Designing a minibinder against bacterial asparaginase

A phenylalanine juts from a helix of bacterial asparaginase, amid a largely nonpolar surface edged with arginines. That surface is the target of a 79-residue minibinder. Nothing here is measured: every structure and every outcome is a computed prediction.

Target sequence: MLRIFTTGGTFDKVYFDANSEFQIGDSEIPEMLREANVTFDIAVESVLRKDSLELTDEDRQILYERVAKVPETRVLITHGTDTMVQTAQLLLADERAKLGGKTIVITGAMQPSRMRRSDAMFNLGFAVAAVQVLQAGVYLAMNGRLFDPREARKNVQAHRFEAISRKPG

Starting binder: MSIKEKIQEKLRGNGKEVDAAEFLKVIVKEQGLDRGKEVLFYMISFGIEDEEEKERLLNAKNEEELLEIIEEYSDEIFS

Here is the predicted structure of the unmutated complex.
């Protein structure tokens, strides 16, 4: 049983409301899963509907509590790319093991899922595969790569996620 | 050594990341070809609609053929 939490971002539909304000609509994830003929049980739940730059510490705490409460041990989170690492590091900070025993993969897209040659479909497929086979922990799946959130960053200039270079001492 | 330990070793090494092909290779080595096919099926399910490519996956005889599929797909998106 896999649980997918959506928070807003490039997997979500975007529209203008009656006041010509930019809005984040329903997630495209349920439609993508249906079209892929997925053969195992997946539950999709919207937790937040915000651009990741608008997420507060309280919002991230809400997500954490929802992840901790569900019975599923395999959890995928779709998240905007700008503050994805920040959310992942909050989930890693569970010193009391509330999230212990859960495999958590966080992903998103650099290009909207409806765009031709978007990374969204690849990232979703890789994240779904990774969450099925990895043991407990928190992981990022972006640009066809898997990262430890403690060692990753978004390189805005390069339009990709990359490992942080660290030197001893 | 478990799959988690092998993946964690690669994530903490000089590369500090694991691409999709490296990930699949670990799965095939540790859990066998049939599990590799299942994992690869999930990896491509959202992006590949072509029935010929799905047949290619089902008919693969070894690790190398599975890696060719994921490498071609990854190169298409990220190259």
């Amino acid at each position: 049983m896999l649980r997918i939490f959506t928070t807003g971002g490039t997997f979500d539909k975007v529209y203008f409301d009656a006041n010509s304000e930019f809005q984040i609509g329903d997630s495209e994830i349920p439609e993508m899963l249906r079209e892929a003929n997925v053969t195992f049980d997946i539950a999709v739940e919207s937790v937040l509907r915000k651009d990741s730059l608008e997420l507060t510490d309280e919002d991230r705490q809400i997500l954490y509590e929802r992840v901790a409460k569900v019975p599923e041990t395999r959890v995928l989170i779709t998240h905007g790319t700008d503050t994805m690492v920040q959310t992942a590091q909050l989930l890693l900070a569970d010193e009391r093991a509330k999230l212990g025993g859960k495999t958590i993969v966080i992903t998103g897209a650099m290009q909207p899922s409806r765009m031709r040659r978007s990374d969204a479909m690849f990232n979703l497929g890789f994240a779904v595969a990774a969450v099925q086979v990895l043991q407990a922990g928190v992981y990022l799946a972006m640009n066809g790569r898997l990262f430890d959130p403690r060692e990753a960053r978004k390189n805005v200039q390069a339009h990709r996620f990359e490992a942080i270079s660290r030197k001893p001492g | 050594m478990s799959i988690k330990e092998k993946i964690q070793e690669k994530l903490r090494g000089n590369g500090k990341e694991v691409d999709a092909a490296e990930f699949l290779k670990v799965i095939v080595k540790e859990q066998g070809l049939d599990r590799g096919k299942e994992v690869l099926f999930y990896m491509i399910s959202f992006g590949i609609e072509d029935e010929e490519e799905k047949e290619r996956l089902l008919n693969a005889k070894n690790e190398e053929e599975l890696l060719e599929i994921i490498e071609e797909y990854s190169d298409e998106i990220f190259s």

All mutations are in the binder. Each variant is built on, and compared with, the current lead, which is initially the starting design.

1. Problem: Do K4P, I7R and F46Y weaken or strengthen association with the target? Solution: They are predicted to weaken it greatly, leaving no reliable pose. In the lead, the binder's Lys4 touches target Gln135, Ile7 meets target Leu134, and Phe46 fills a nonpolar pocket. Adding a charge and a hydroxyl at greasy contacts may be costly.

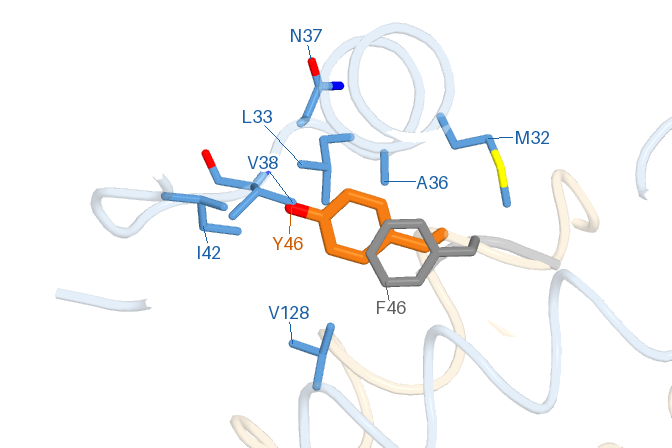
F46Y overlaid on the earlier pose near target Met32, Leu33 and Val128, with the old side chain gray, the new one orange and target residues blue. Dashes in these pictures mark polar contacts in a single prediction; the description keeps to bonds found in a majority of the models.

2. Problem: Do K4Q, E17Y and A21L undermine what the current lead does well? Solution: Yes, the prediction is worse. The binder's new Tyr17 still lies against target Arg145 and Phe147 but forfeits the salt bridge, and binder Asp19 slips off that arginine. Gln4 keeps the old contact and Leu21 makes no lasting one, so little seems to offset the loss.

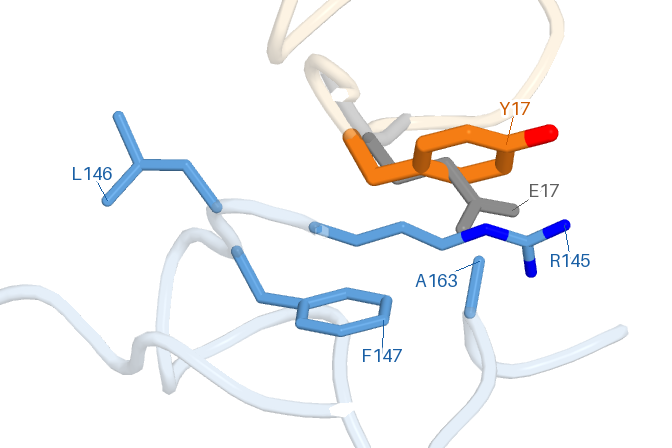
E17Y beside target Arg145 and Phe147.

3. Problem: Suppose we introduce K16E, F23L and F78M; what happens to binding? Solution: Predicted binding drops sharply. In the binder's second helix, Leu23 misses target Val133 and Leu134, which phenylalanine reached. Met78 loses target Asp119 and Gly144, and Glu16 leaves target Ala163. The two aromatic rings probably cover surface that these replacements cannot.

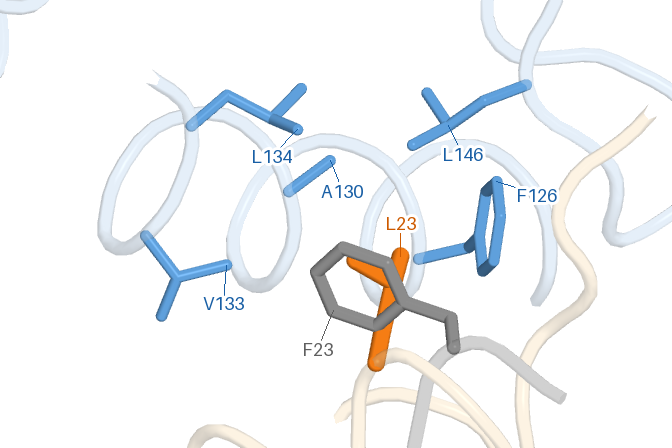
F23L among target Phe126, Ala130, Val133 and Leu134.

4. Problem: With D19Y, Y73M and I77Y, should we expect the binder to improve? Solution: No, expect a steep decline, with no trustworthy pose. The mutations remove binder Asp19's salt bridge to target Arg145 and reshape two residues of the fifth helix that rest on target Phe122. Their separate costs are unknown.

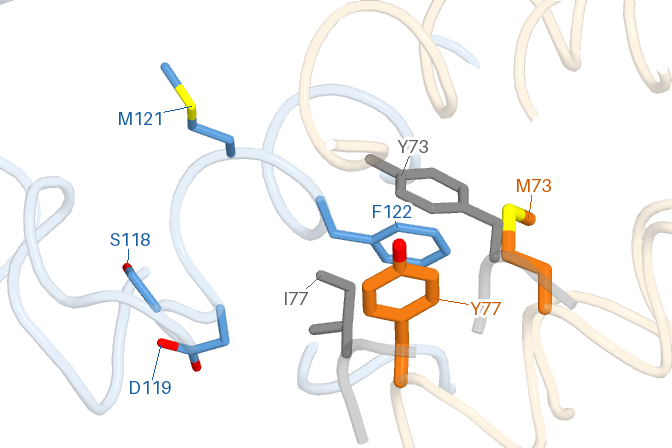
I77Y and Y73M near target Asp119 and Phe122.

5. Problem: Do L11N, Y42F and F46L weaken or strengthen the association? Solution: They weaken it greatly in the model. The binder's polar Asn11 abandons target Tyr139 and Phe147, while the smaller Leu46 no longer reaches target Met32, Val38 or Val128. Binder Phe42 keeps tyrosine's contacts, so the lost nonpolar packing at the other two positions is the likelier cause.

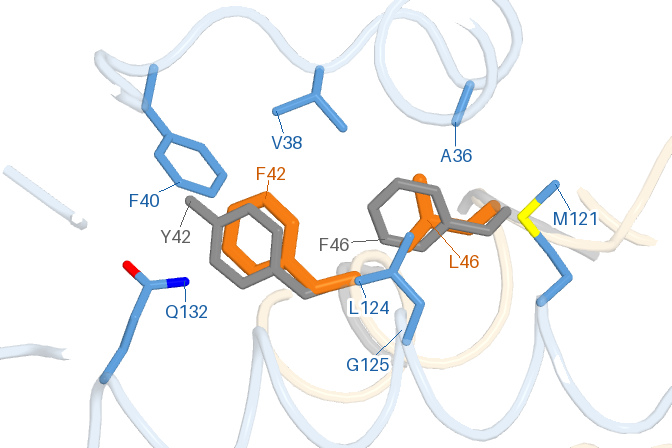
F46L and Y42F near target Val38, Phe40 and Leu124.

6. Problem: Do D19R, I27M and R35T undermine the current lead? Solution: Yes, severely, by prediction. The binder's Arg19 faces target Arg145, replacing a salt bridge with a plausibly repulsive pairing. Binder Met27 still touches target Val133, while Thr35 gives up only glancing contacts.

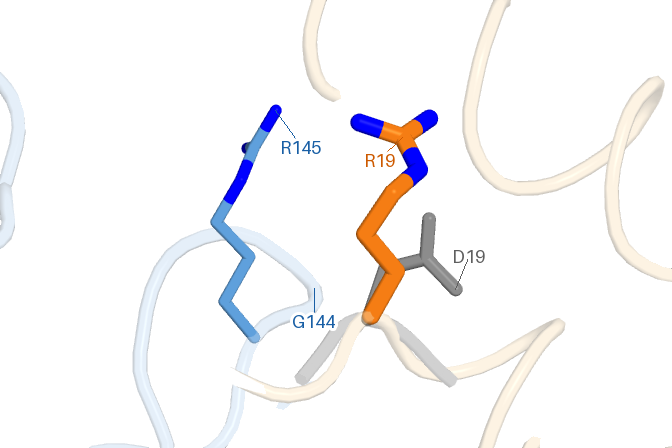
D19R beside target Gly144 and Arg145.

7. Problem: What happens to binding if we introduce I7V, K16G and Y42K? Solution: Computed binding falls a long way. In the binder's third helix, Lys42 loses tyrosine's packing on target Phe40 and Ala129, and binder Glu17 loses its salt bridge. Val7 keeps target Leu134 and Gly16 gains a backbone hydrogen bond to target Asp148, apparently too little to compensate.

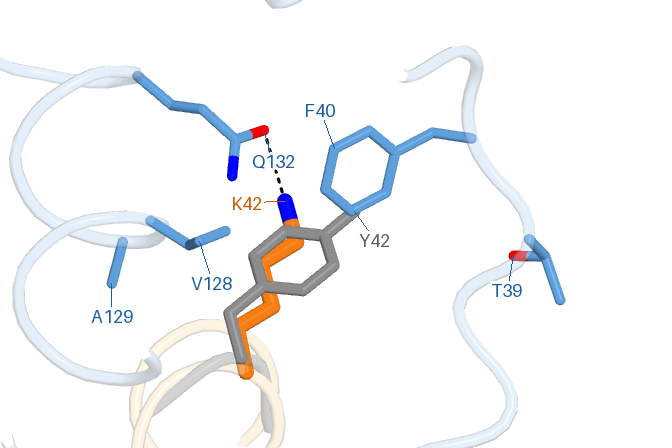
Y42K near target Phe40, Ala129 and Gln132.

8. Problem: Should we expect improvement from E17R, Y42W and Y73A? Solution: No, expect a large decline. The binder's Trp42 spreads onto target Val38 and Val128, but Arg17 puts positive charge beside target Arg145, and Ala73 only grazes target Phe122. Repulsion and lost packing may outweigh the larger ring's reach.

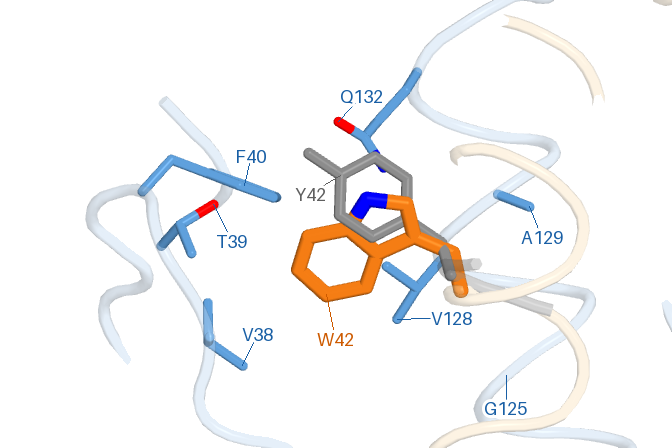
Y42W among target Val38, Phe40, Val128 and Ala129.

9. Problem: Do G15K, K29E and Y42E weaken or strengthen the association? Solution: They are predicted to strengthen it, and all three enter the current lead. The binder's Glu42 still touches target Phe40, reaches Val128 and hydrogen-bonds to Gln132, whose amide suits a carboxylate. Binder Phe23 and Met43 also gain target Ala129. Lys15 and Glu29 make little or no contact, so the new bond is a plausible, though unproven, explanation.

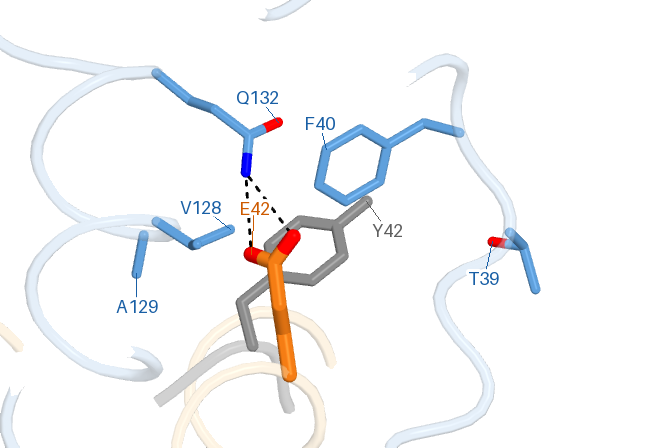
Y42E near target Phe40, Val128 and Gln132.

10. Problem: Do K4V, K15L and F78H undermine the current lead? Solution: Yes, the prediction is far worse, and no convincing pose emerges. The binder's Phe78 had nestled against target Asp119, Phe122, Asn143 and Gly144. Histidine's smaller, more polar ring may fill that spot poorly, though the other mutations could contribute.

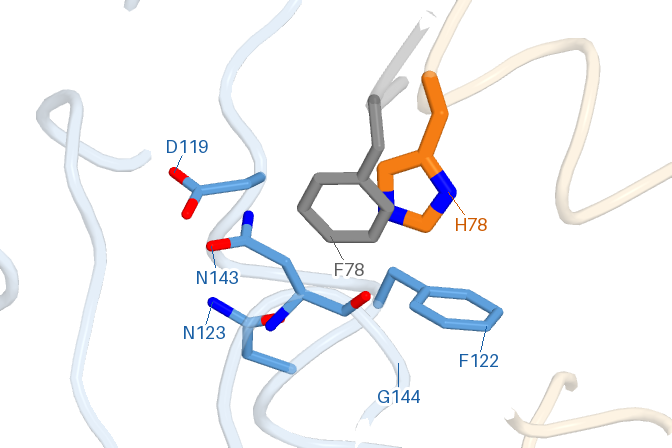
F78H near target Asp119, Phe122 and Asn143.

11. Problem: Suppose we make K4R, A20R and Y73D; what happens to binding? Solution: Modelled binding decreases markedly. The binder's Arg4 gains a hydrogen bond to the backbone of target Ala136, and Arg20 keeps alanine's contacts. However, Arg20 brings bulk and charge against target Phe122 and Phe126, while binder Asp73 scarcely reaches Phe122. Both changes seem ill-suited to an aromatic patch.

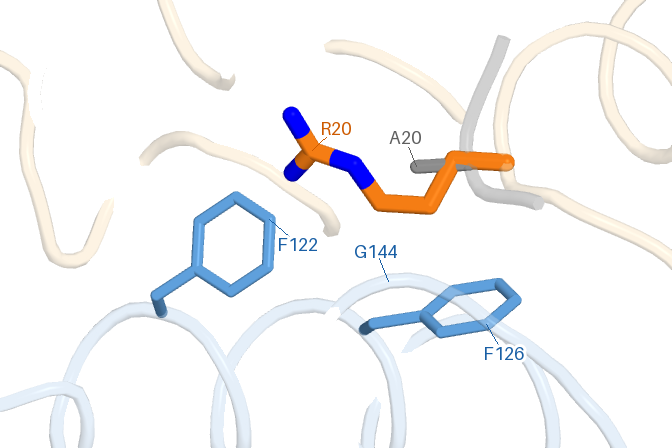
A20R beside target Phe122, Phe126 and Gly144.

12. Problem: Should I3Q, E17A and F78L improve the binder? Solution: No, expect a heavy setback. The binder's Leu78 retains only target Asn143, again suggesting that this position needs a broad ring. Binder Ala17 also drops the salt bridge to target Arg145, and Gln3 mostly withdraws from target Val133.

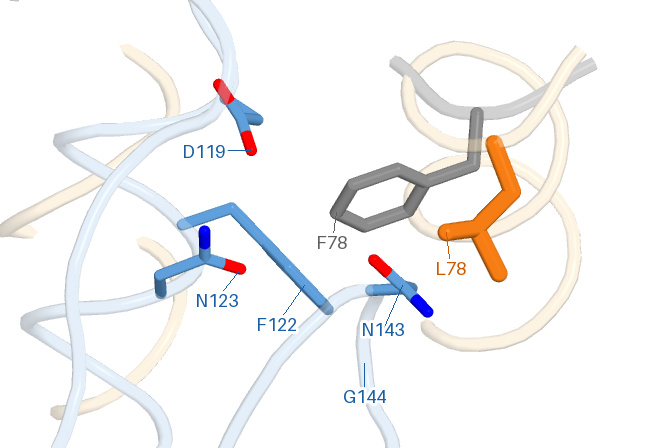
F78L near target Phe122, Asn143 and Gly144.

13. Problem: Do F46Y, I70V and I77K weaken or strengthen the association? Solution: They are expected to weaken it. The binder's Tyr46 stays in the pocket, trading target Val128 for Met32. Binder Val70 and Ser74 loosen from target Phe122, and Lys77 hovers near target Arg116 and Arg117. Thinner packing and like charges could explain the decline as readily as the hydroxyl.

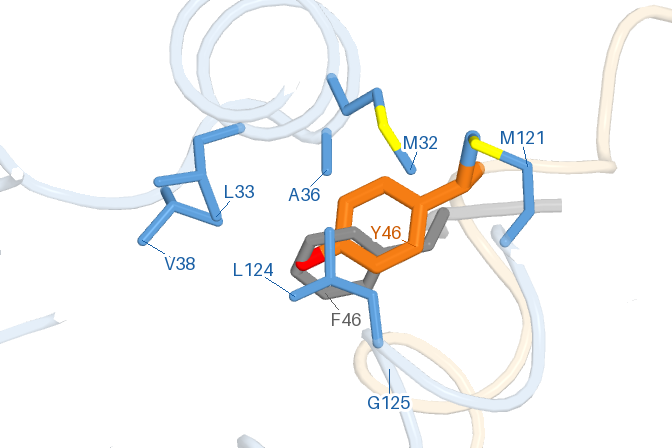
F46Y among target Met32, Leu33, Met121 and Leu124.

14. Problem: Do E17Y, S45M and K54I undermine the current lead? Solution: No, they are predicted to build on it, and all are carried forward. The binder's Met45 reaches target Val38, where serine touched Ala36, and binder Tyr73 gains a hydrogen bond to target Phe122's backbone. Ile54 makes no lasting contact. Tyr17 gives up the salt bridge but lies on target Arg145 and Phe147, good partners for a ring. E17Y also appeared in the poorer variant 2, so its effect may depend on its companions.

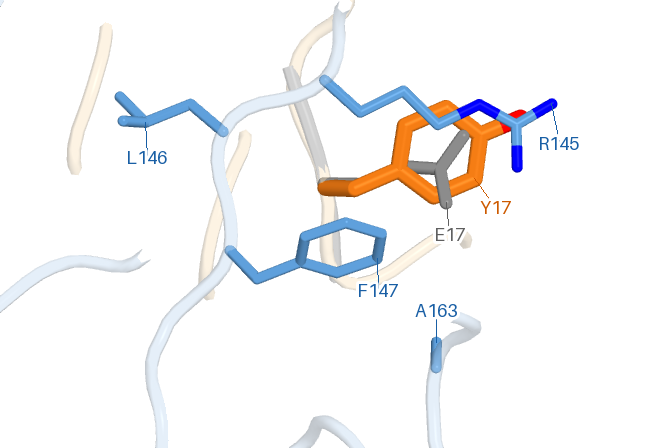
E17Y against target Arg145 and Phe147.

15. Problem: What happens to binding with K16Y, A20F and F78M? Solution: Predicted binding plunges, and the pose becomes unreliable. The binder's Ala20 had sat against target Phe122 and Phe126, its backbone hydrogen-bonded to target Gly144, so a ring there may crowd the interface. The variant also sacrifices binder Phe78 and replaces Lys16, which lay beside target Glu151.

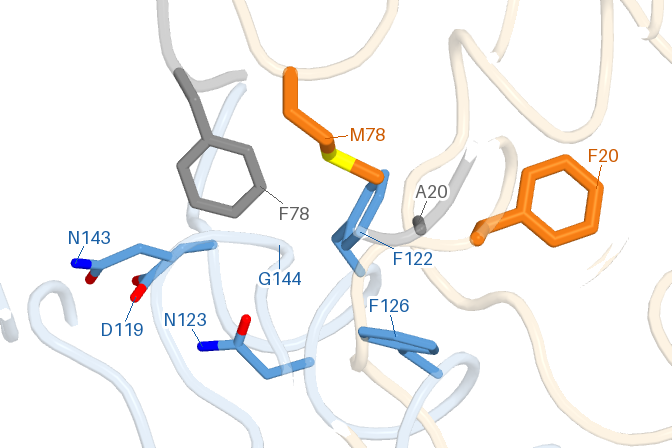
F78M and A20F overlaid on the earlier pose near target Phe122, Phe126 and Gly144.

16. Problem: If we introduce K4H, L11M and F46N, should we expect improvement? Solution: No, expect a decline. The binder's His4 hydrogen-bonds to target Gln135, and Met11 extends to target Leu146 and Asp148. But small, polar Asn46 keeps only target Ala36, and binder Met45 loses target Val38. Vacating the pocket probably outweighs the gains.

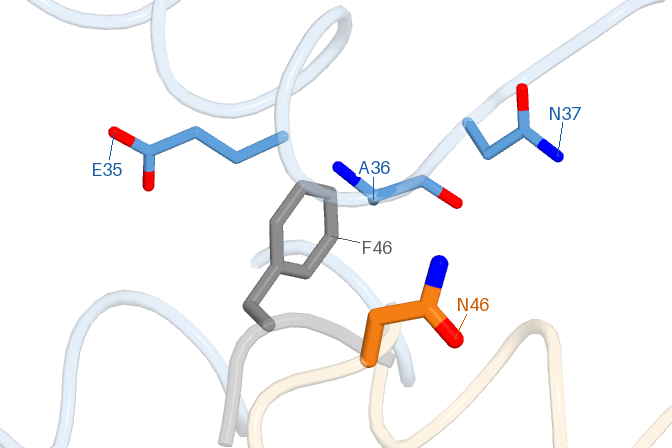
F46N near target Glu35, Ala36 and Asn37, with the old binder overlaid on the new pose.

17. Problem: Do K4P, Q8M and I77V weaken or strengthen the association? Solution: They strengthen it in the model and become part of the current lead. The binder's Met8 swaps a hydrogen bond to target Tyr139 for packing against it, and Val77 adds target Phe122 to isoleucine's contacts. Better nonpolar fit may explain the gain. Binder Pro4 keeps target Gln135, and proline is often tolerated near a helix's start, so it need not have caused variant 1's decline.

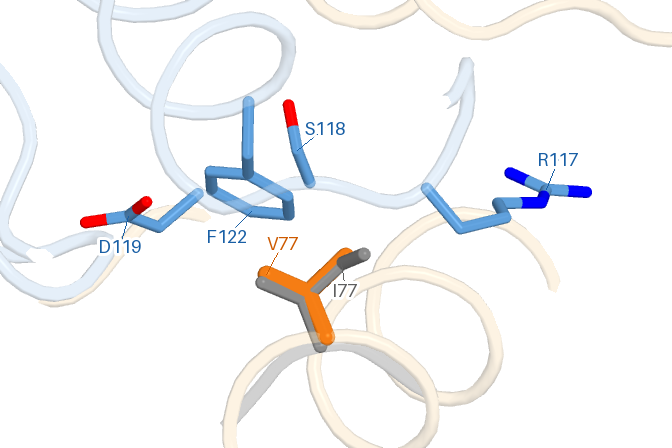
I77V near target Arg117, Asp119 and Phe122.

18. Problem: Do M8L, E42S and Y73Q undermine the current lead? Solution: Yes, drastically, by prediction, with no dependable pose. The binder's Ser42 is probably too short to reach target Gln132, Gln73 removes a ring from target Arg117 and Phe122, and Leu8 alters the side chain facing target Tyr139. Which matters most is unresolved.

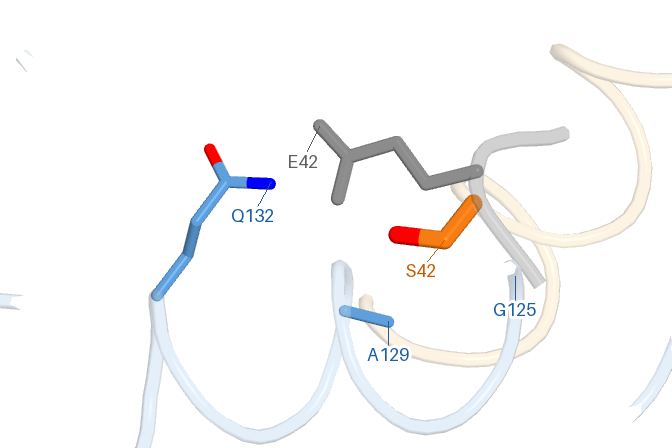
E42S near target Gly125, Ala129 and Gln132.

The best design is variant 17, which combines the mutations of variants 9, 14 and 17. It is predicted to be far better than the start, with a confidently modelled interface.

Final binder: MSIPEKIMEKLRGNKKYVDAAEFLKVIVEEQGLDRGKEVLFEMIMFGIEDEEEIERLLNAKNEEELLEIIEEYSDEVFS

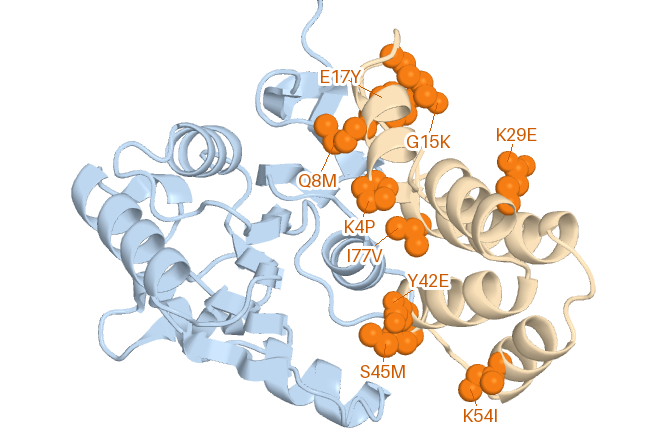
The final complex, with the target pale blue, the binder pale orange and side chains that differ from the start as orange spheres.

What does this target want? Because mutations came in groups, the lessons are inferences. The predictions favor an aromatic, nonpolar core: binder Phe46 in the pocket around target Leu33, Met121 and Leu124; binder Phe23 on target Phe126 and Val133; and binder Ile70, Tyr73, Val77 and Phe78 around target Phe122. They also favor nonpolar residues at binder positions 8 and 11 against target Tyr139, and at 45 against target Val38. Small Ala20 suits the stretch where the binder's backbone pairs with target Gly144 and Leu146.

At the rim, the predictions favor binder Glu42 facing target Gln132, and glutamate or tyrosine at binder position 17 beside target Arg145. Binder Glu49, Glu53 and Glu76 form modelled salt bridges with target Arg117. The changes to avoid are positive charge near those arginines, bulk at binder position 20, and smaller or more polar replacements for the core rings.